# A nanobody interface with Imperialibacter 8-oxo-dGTP diphosphatase

The target, 8-oxo-dGTP diphosphatase from Imperialibacter: MLSVVCAIIISGSKILVTKRPAHKKEGLKWEFPGGKVEPGETEQEALTREIREELSIEVSPTEKIGTVSIEVPRIDLTAWNCRWISGDVHLTEHLAFDWVDFNNMEALELSRADVLLIPQIKSYIEDFVS

The starting nanobody: QVQLQESGGGLVQPGGSLRLSCAASGSIGSIHKMGWYRQTPGNQRELVATIRSDGRTKYADSLKGRFTISRENAENTVYLQMNSLKPEDTAIYYCKYLITLSNGNLVPYWGQGTQVTVSS

Computed backbone of the complex, before any changes:
């Protein structure tokens, strides 16, 4: 079973999404940026490392939003609200990034696991701002 | 950087009152919402009350008007007035601020918690 983390970076009503490379599984789909938790890392350490590597920005995970699971292969995907500490986005692996309104997330072609996160992210943000 | 300073917790007799305070300092953008949560051992944090920048408040249903949240407009400080305290109110009370940083990022900050103990 793999533990994967992703960053939810919120600005106004928008969330940062990134577009997967064409050659990868589910290529050209959008995702919340992140990656696998390596042996000896906490979820927070892994997320900080992945975002630095992928987006060239420094983030600090603030709180867990939710976890979803898929079965083939068995993966737990956990979303964290992330504080954007410093830096400007410069992509190293992804094809593009965008800021998408959380109310429009269902219209975006997201990877399978990320689609499952949408209800928890929407509920979180609605509680966040209400 | 934003820091939250909680104060006002302590030991109180049943039926007594306490007023909790939480002041925010540092490079604060804009404060959208402030609130109080509480936690007992072995349980998740639960909402006590929130107050929005527009003044709208929300309370946990179970508190039945015993607690009042308020803020001072110029102080970046939120208060929780707790009256008619009961032993079941014993918990660690945490403040939470929801802040928009100067770069536009919307993030939560949590205080370190202050213990409230209501002796039976």
């Amino acid at each position: 079973m793999l533990s994967v983390v992703c960053a939810i970076i919120i600005s106004g009503s928008k969330i940062l999404v990134t577009k997967r490379p064409a050659h990868k599984k589910e290529g050209l789909k959008w995702e919340f940026p992140g990656g696998k938790v390596e042996p000896g890392e906490t979820e927070q350490e892994a997320l900080t490392r992945e975002i630095r590597e992928e987006l060239s920005i420094e983030v600090s995970p603030t709180e867990k939003i939710g976890t979803v699971s898929i079965e083939v292969p068995r993966i737990d995907l956990t979303a964290w609200n992330c504080r954007w500490i410093s830096g400007d986005v410069h992509l190293t692996e992804h094809l593009a990034f965008d800021w998408v309104d959380f109310n429009n997330m269902e219209a975006l072609e997201l990877s399978r696991a990320d689609v499952l996160l949408i209800p928890q992210i929407k509920s979180y943000i609605e509680d966040f701002v209400s | 950087q934003v820091q939250l300073q909680e104060s006002g917790g302590g030991l109180v007799q049943p039926g007594g009152s306490l007023r909790l305070s939480c002041a925010a300092s540092g490079s604060i953008g804009s404060i959208h919402k402030m609130g109080w949560y509480r936690q007992t051992p072995g349980n998740q944090r639960e909402l006590v009350a929130t107050i929005r920048s527009d003044g709208r408040t929300k309370y946990a249903d179970s508190l039945k008007g015993r607690f009042t949240i308020s803020r001072e407009n110029a102080e970046n400080t939120v208060y929780l007035q707790m009256n008619s305290l009961k032993p079941e109110d014993t918990a660690i009370y945490y403040c939470k601020y929801l802040i928009t940083l100067s770069n536009g990022n919307l993030v939560p900050y949590w205080g370190q918690g202050t213990q409230v103990t209501v002796s039976s």

The site combined the target's C-terminal helix and tail (Tyr124 to Ser130) with strands carrying Ile10, Glu63, Arg83 and Trp84. The nanobody's CDR3 lay across the strands and target Phe128, while CDR1 and CDR2 met the C-terminal end. Residues are numbered sequentially along each chain, not by an antibody scheme. All structures and outcomes here were computed, and none was tested experimentally.

## CDR1 and the contact with target Arg83

The first step was S30R+H32G+Y109W. Binder Ser30 and His32 had no lasting contacts, while Tyr109 lay against target Arg83 and hydrogen-bonded to it. The combination was predicted to boost binding and became the working design. The new residues only grazed the target, but binder Arg52 gained a salt bridge to target Asp127 and a hydrogen bond to Ser130, so the benefit may have been indirect.

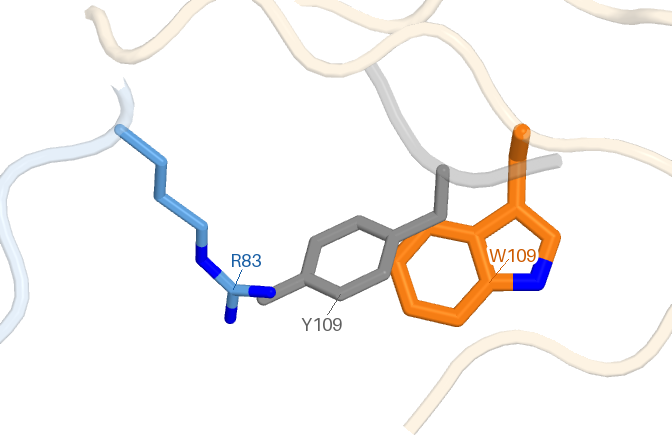
Y109W is shown with the old side chain in gray, the new one in orange and target Arg83 in blue. Each close-up shows one of several predicted models, with close polar atoms joined by dashes; some don't hold up in repeat predictions, and the text doesn't count them.

W109Y alone then reverted the tryptophan that brushed target Arg83. Predicted binding was weaker, and Trp109 stayed. The tyrosine found no steady partner, and binder Lys33 lost its salt bridge and backbone bond to target Asp127. In this background, tryptophan may have supported contacts elsewhere.

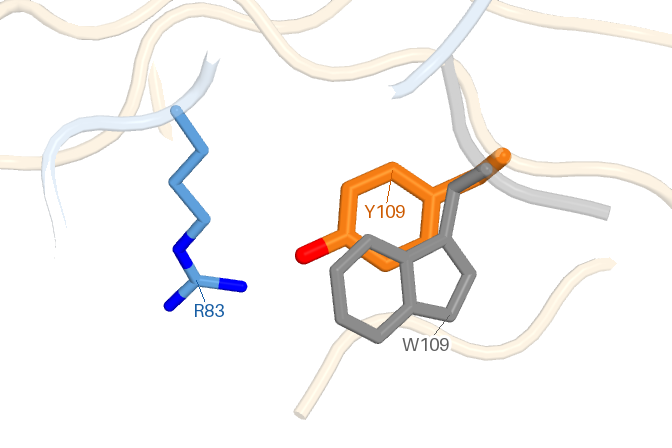
W109Y is shown beside target Arg83.

## CDR3 over target Glu63, Arg83 and Phe128

P108E replaced a proline resting on target Thr62 and Glu63. The predicted effect was strongly negative, and the proline was kept. The model could not place this variant reliably, so repulsion between the new glutamate and target Glu63 was only a plausible explanation.

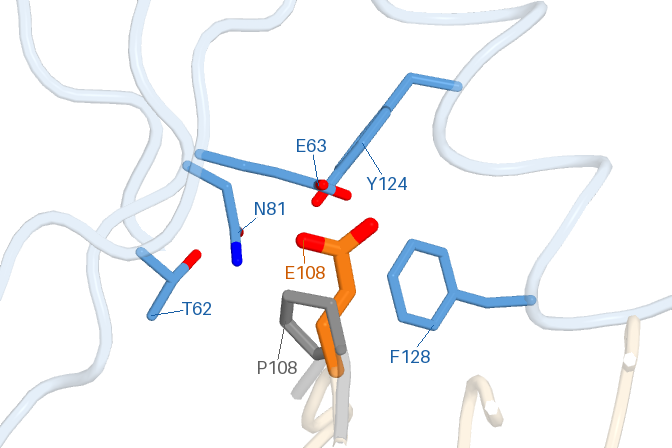
P108E is laid onto the earlier design's pose, near target Thr62, Glu63 and Phe128.

L98N changed a leucine that lay against target Asp127 and Phe128. By the model, this variant was more likely to bind, and it became the working design. Binder Asn98 still touched target Phe128 and added a hydrogen bond to its backbone, while binder Leu106 reached target Val129. A neutral amide probably suited the exposed backbone at the helix end better than a hydrocarbon did.

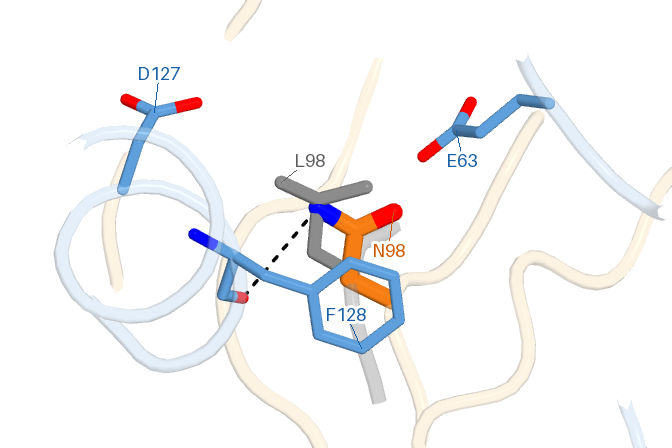
L98N is shown with target Glu63, Asp127 and Phe128.

Next came N103S+G104H+P108R. Binder Asn103 and Gly104 had bonded through their backbones to target Ser11 and Gly12, and binder Pro108 had touched target Thr62, Glu63 and Phe128. The set was predicted to diminish binding greatly and was dropped. The new arginine formed a salt bridge with target Glu63, but binder Lys96 lost its own, and both loop bonds disappeared. Competition for the glutamate or a disturbed loop could have been responsible.

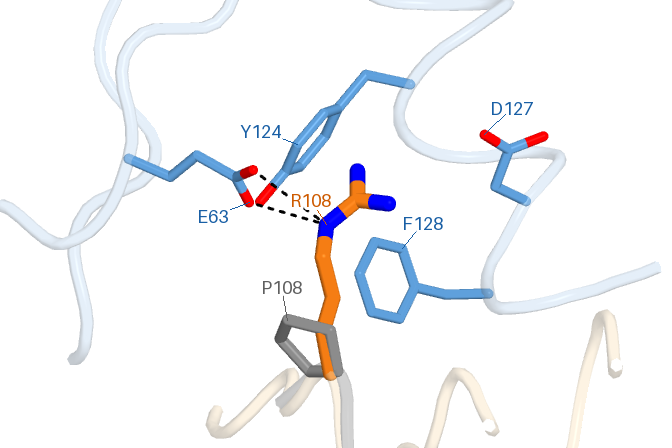
P108R is shown near target Glu63 and Phe128, with the old binder laid onto the new pose.

V107E put an acid where valine had leaned on target Arg83. It was predicted to be harmless but no help, and was not carried forward. The glutamate kept the packing and added a salt bridge to that arginine, while binder Asn98 and Gly104 lost hydrogen bonds to the target backbone. Gains and losses may have cancelled.

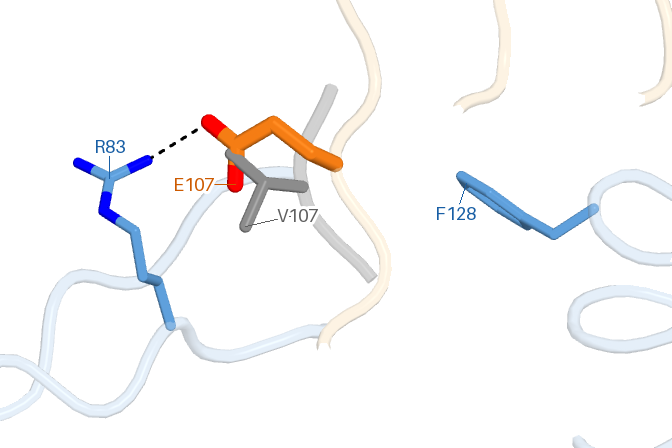
V107E is shown with target Arg83 and Phe128.

N98D+N103F+V107I altered residues that had contacted target Phe128, Ser11 and Arg83, respectively. Predicted binding was much weaker, so the working design stood. Binder Phe103 made a backbone bond to target Gly12, and the isoleucine packed as valine had. Binder Asp98, however, lost the amide's hydrogen bond and sat close to target Glu63 and Asp127. Charge repulsion was a likely contributor, though this step did not isolate it.

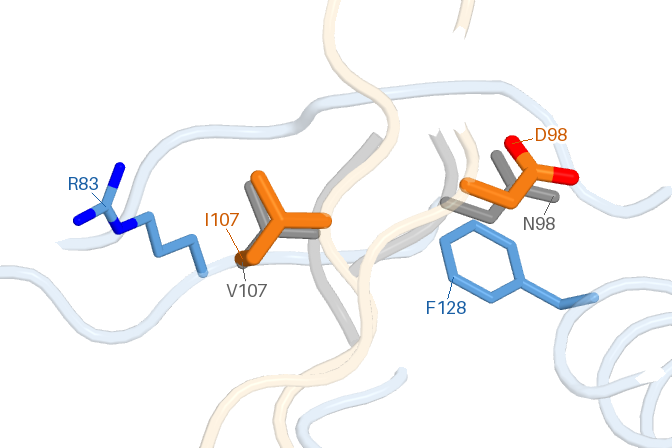
N98D and V107I are shown with target Arg83 and Phe128.

N98I removed the amide that bonded to the backbone of target Phe128. The substitution was predicted to be harmful and was discarded. Isoleucine still lay against the phenylalanine but could not supply the bond, and binder Arg30 and Ser53 lost their bonds to the target's last residues. As with leucine, packing alone seemed to serve this position less well.

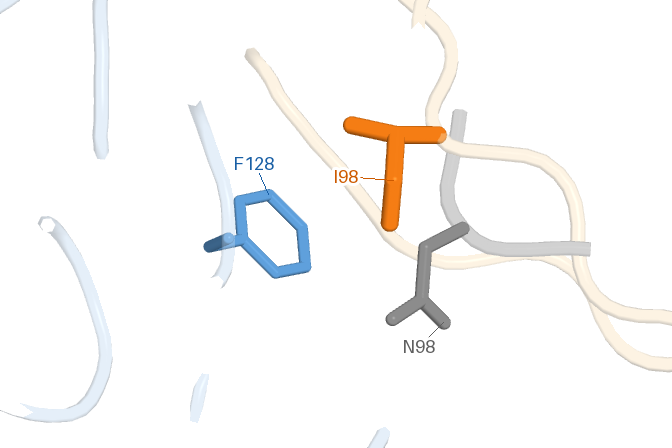
N98I is shown against target Phe128.

## The target's C-terminal tail and the turn at Gly12

In R30S+N98I+W109Y, the outgoing arginine and asparagine had bonded to the backbones of target Val129 and Phe128, and the tryptophan had rested on target Arg83. The variant was less likely to bind, by the model, and was set aside. Binder Tyr109 hydrogen-bonded to target Arg83, but both bonds to the helix end were gone. N98I, already unfavorable alone, could have accounted for the decline.

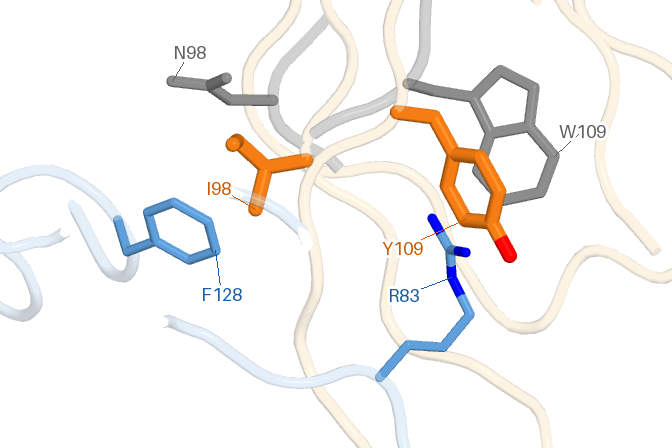
N98I and W109Y are shown with target Arg83 and Phe128.

R30I+D54L+G104H replaced the arginine bonded to target Val129, an aspartate grazing target Ser130 and the glycine bonded to target Gly12. The predicted effect was negative and large, and none was kept. Neither new aliphatic residue held a contact. Binder His104 retained the glycine's backbone bond, but neighboring Asn103 lost its bond to target Ser11. Exchanging polar contacts for unused hydrophobic surface may have been costly.

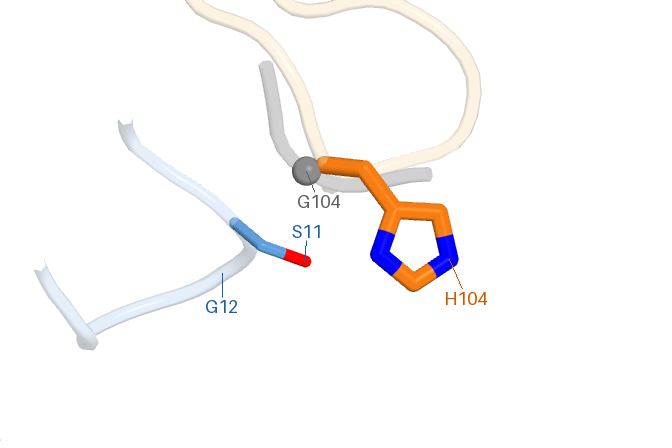
G104H is shown beside target Ser11 and Gly12.

R30S+S53N+N98I changed residues bonded to the target backbone at Val129, Ser130 and Phe128, respectively. It was predicted to diminish binding, leaving the working design unchanged. Binder Ser30 and Asn53 had no stable partners, and Ile98 offered only packing. The result resembled that of N98I alone, so it said little about the other substitutions.

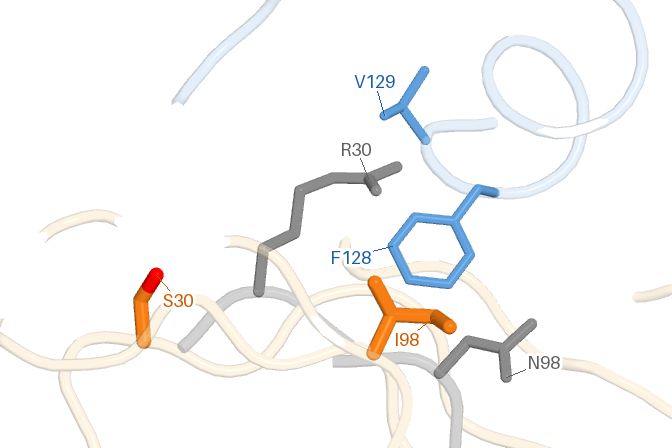
N98I and R30S are shown with target Phe128 and Val129.

S53N+N103E+P108R exchanged the serine bonded to target Ser130, the asparagine bonded to target Ser11 and the proline seated on target Thr62, Glu63 and Phe128. By the model, the variant was far less likely to bind, and it was dropped. No dependable pose emerged, so contacts could not explain the result, although every step that removed binder Pro108 had fared similarly.

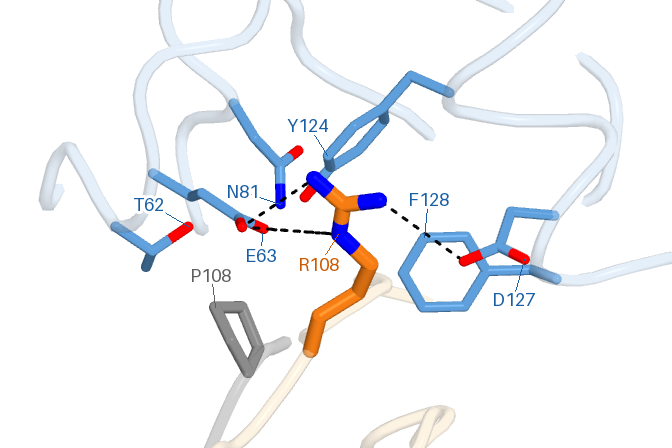
P108R is shown near target Thr62, Glu63 and Phe128.

## The hydrophobic patch at target Ile10 and the adjoining tail

L106V shortened a leucine nestled among target Ile10, Ile125, Phe128 and Val129. Predicted binding was weaker, and the substitution was not adopted. Valine kept the backbone bond to target Asn81 and touched Ile10, Gly12 and Phe128, but no longer reached Ile125 or Val129. It was probably too short to span the patch from strand to helix.

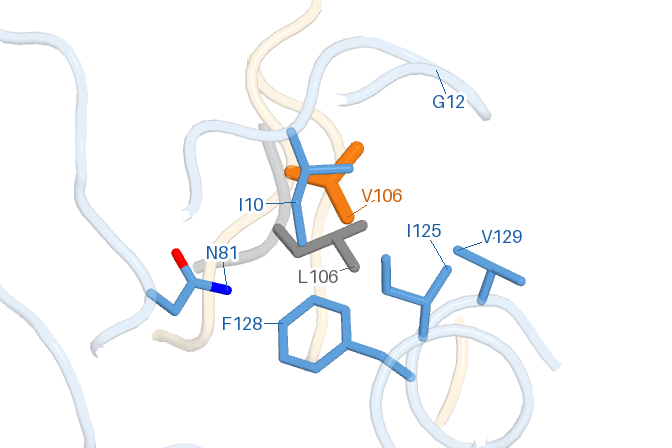
L106V is shown among target Ile10, Ile125, Phe128 and Val129.

G32Y+S53D+W109Y replaced a glycine skimming the target's tail, the serine bonded to target Ser130 and the tryptophan on target Arg83. The predicted effect was roughly neutral, and the working design was retained. Binder Tyr32 met target Val129 and binder Tyr109 bonded to target Arg83, but the aspartate made no lasting contact and binder Arg30 lost its hydrogen bond. These changes apparently offset one another.

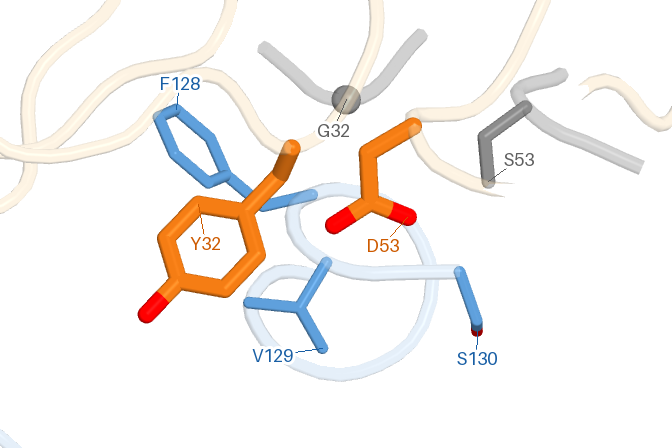
G32Y and S53D are shown with target Phe128, Val129 and Ser130.

I99V+L106F+W109Y changed an isoleucine brushing target Phe128, the leucine in the hydrophobic patch and the tryptophan on target Arg83. Together they were predicted to be helpful, and all entered the working design. Binder Phe106 lay against target Ile10, Ile125 and Phe128, whereas binder Val99 and Tyr109 made only glancing contacts. Binder Lys33 regained its backbone bond to target Asp127. The aromatic ring may have filled the patch better, but L106F was never tried alone.

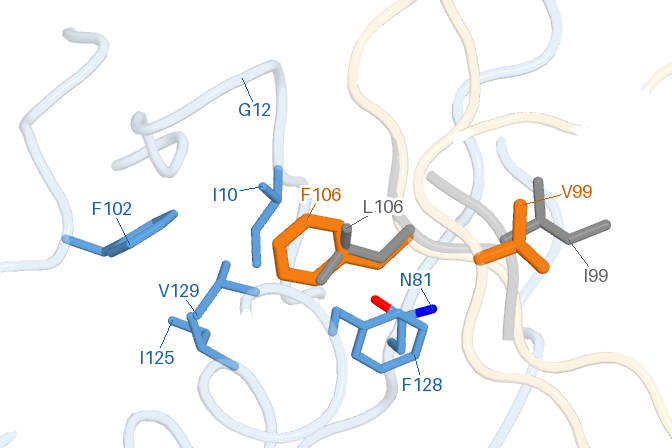
L106F and I99V are shown with target Ile10, Phe102, Ile125 and Phe128.

S53Y enlarged a serine that by then only grazed target Ser130. Predicted binding was about the same, and serine stayed. The tyrosine bonded to that residue backbone to backbone, which suggested that its ring added little.

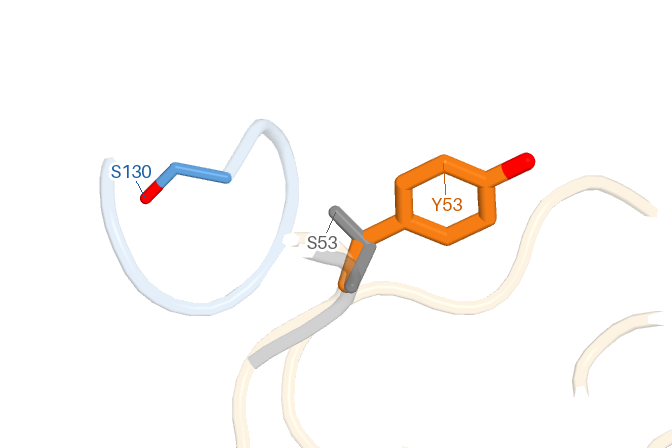
S53Y is shown beside target Ser130.

## The whole interface

The best design carried S30R+H32G+L98N+I99V+L106F. Its interface was modelled with confidence, and its predicted binding was much stronger than that of the starting nanobody.

Its sequence: QVQLQESGGGLVQPGGSLRLSCAASGSIGRIGKMGWYRQTPGNQRELVATIRSDGRTKYADSLKGRFTISRENAENTVYLQMNSLKPEDTAIYYCKYNVTLSNGNFVPYWGQGTQVTVSS

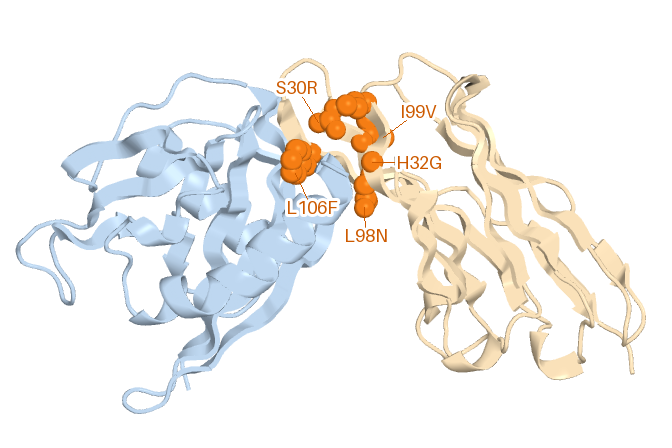
The final complex is shown with the target in pale blue, the binder in pale orange and the side chains that differ from the start as orange spheres.

The predictions favored a large hydrophobic side chain at binder position 106, covering target Ile10, Ile125 and Phe128. They also favored proline at binder position 108, with Lys96 supplying the salt bridge to target Glu63. Binder Asn103, Gly104 and Asn105 hydrogen-bonded along target Ile10 to Gly12 and at Trp84, while binder position 107 accepted either valine or glutamate against target Arg83.

At the helix end, the model preferred polar partners for the target backbone. Asparagine was the best residue tried at binder position 98, bonding in the final design to the backbone of target Asp127. Binder Arg30 bonded to the backbone of target Phe128, and binder Lys33 and Arg52 formed salt bridges with target Asp127.

The predictions argued against shortening binder residue 106, placing an aliphatic side chain at 98 or replacing Pro108. They also disfavored acids near target Glu63 and Asp127, and changes at binder positions 103 and 104, although the evidence for binder Asp98 and those loop positions came only from combined substitutions.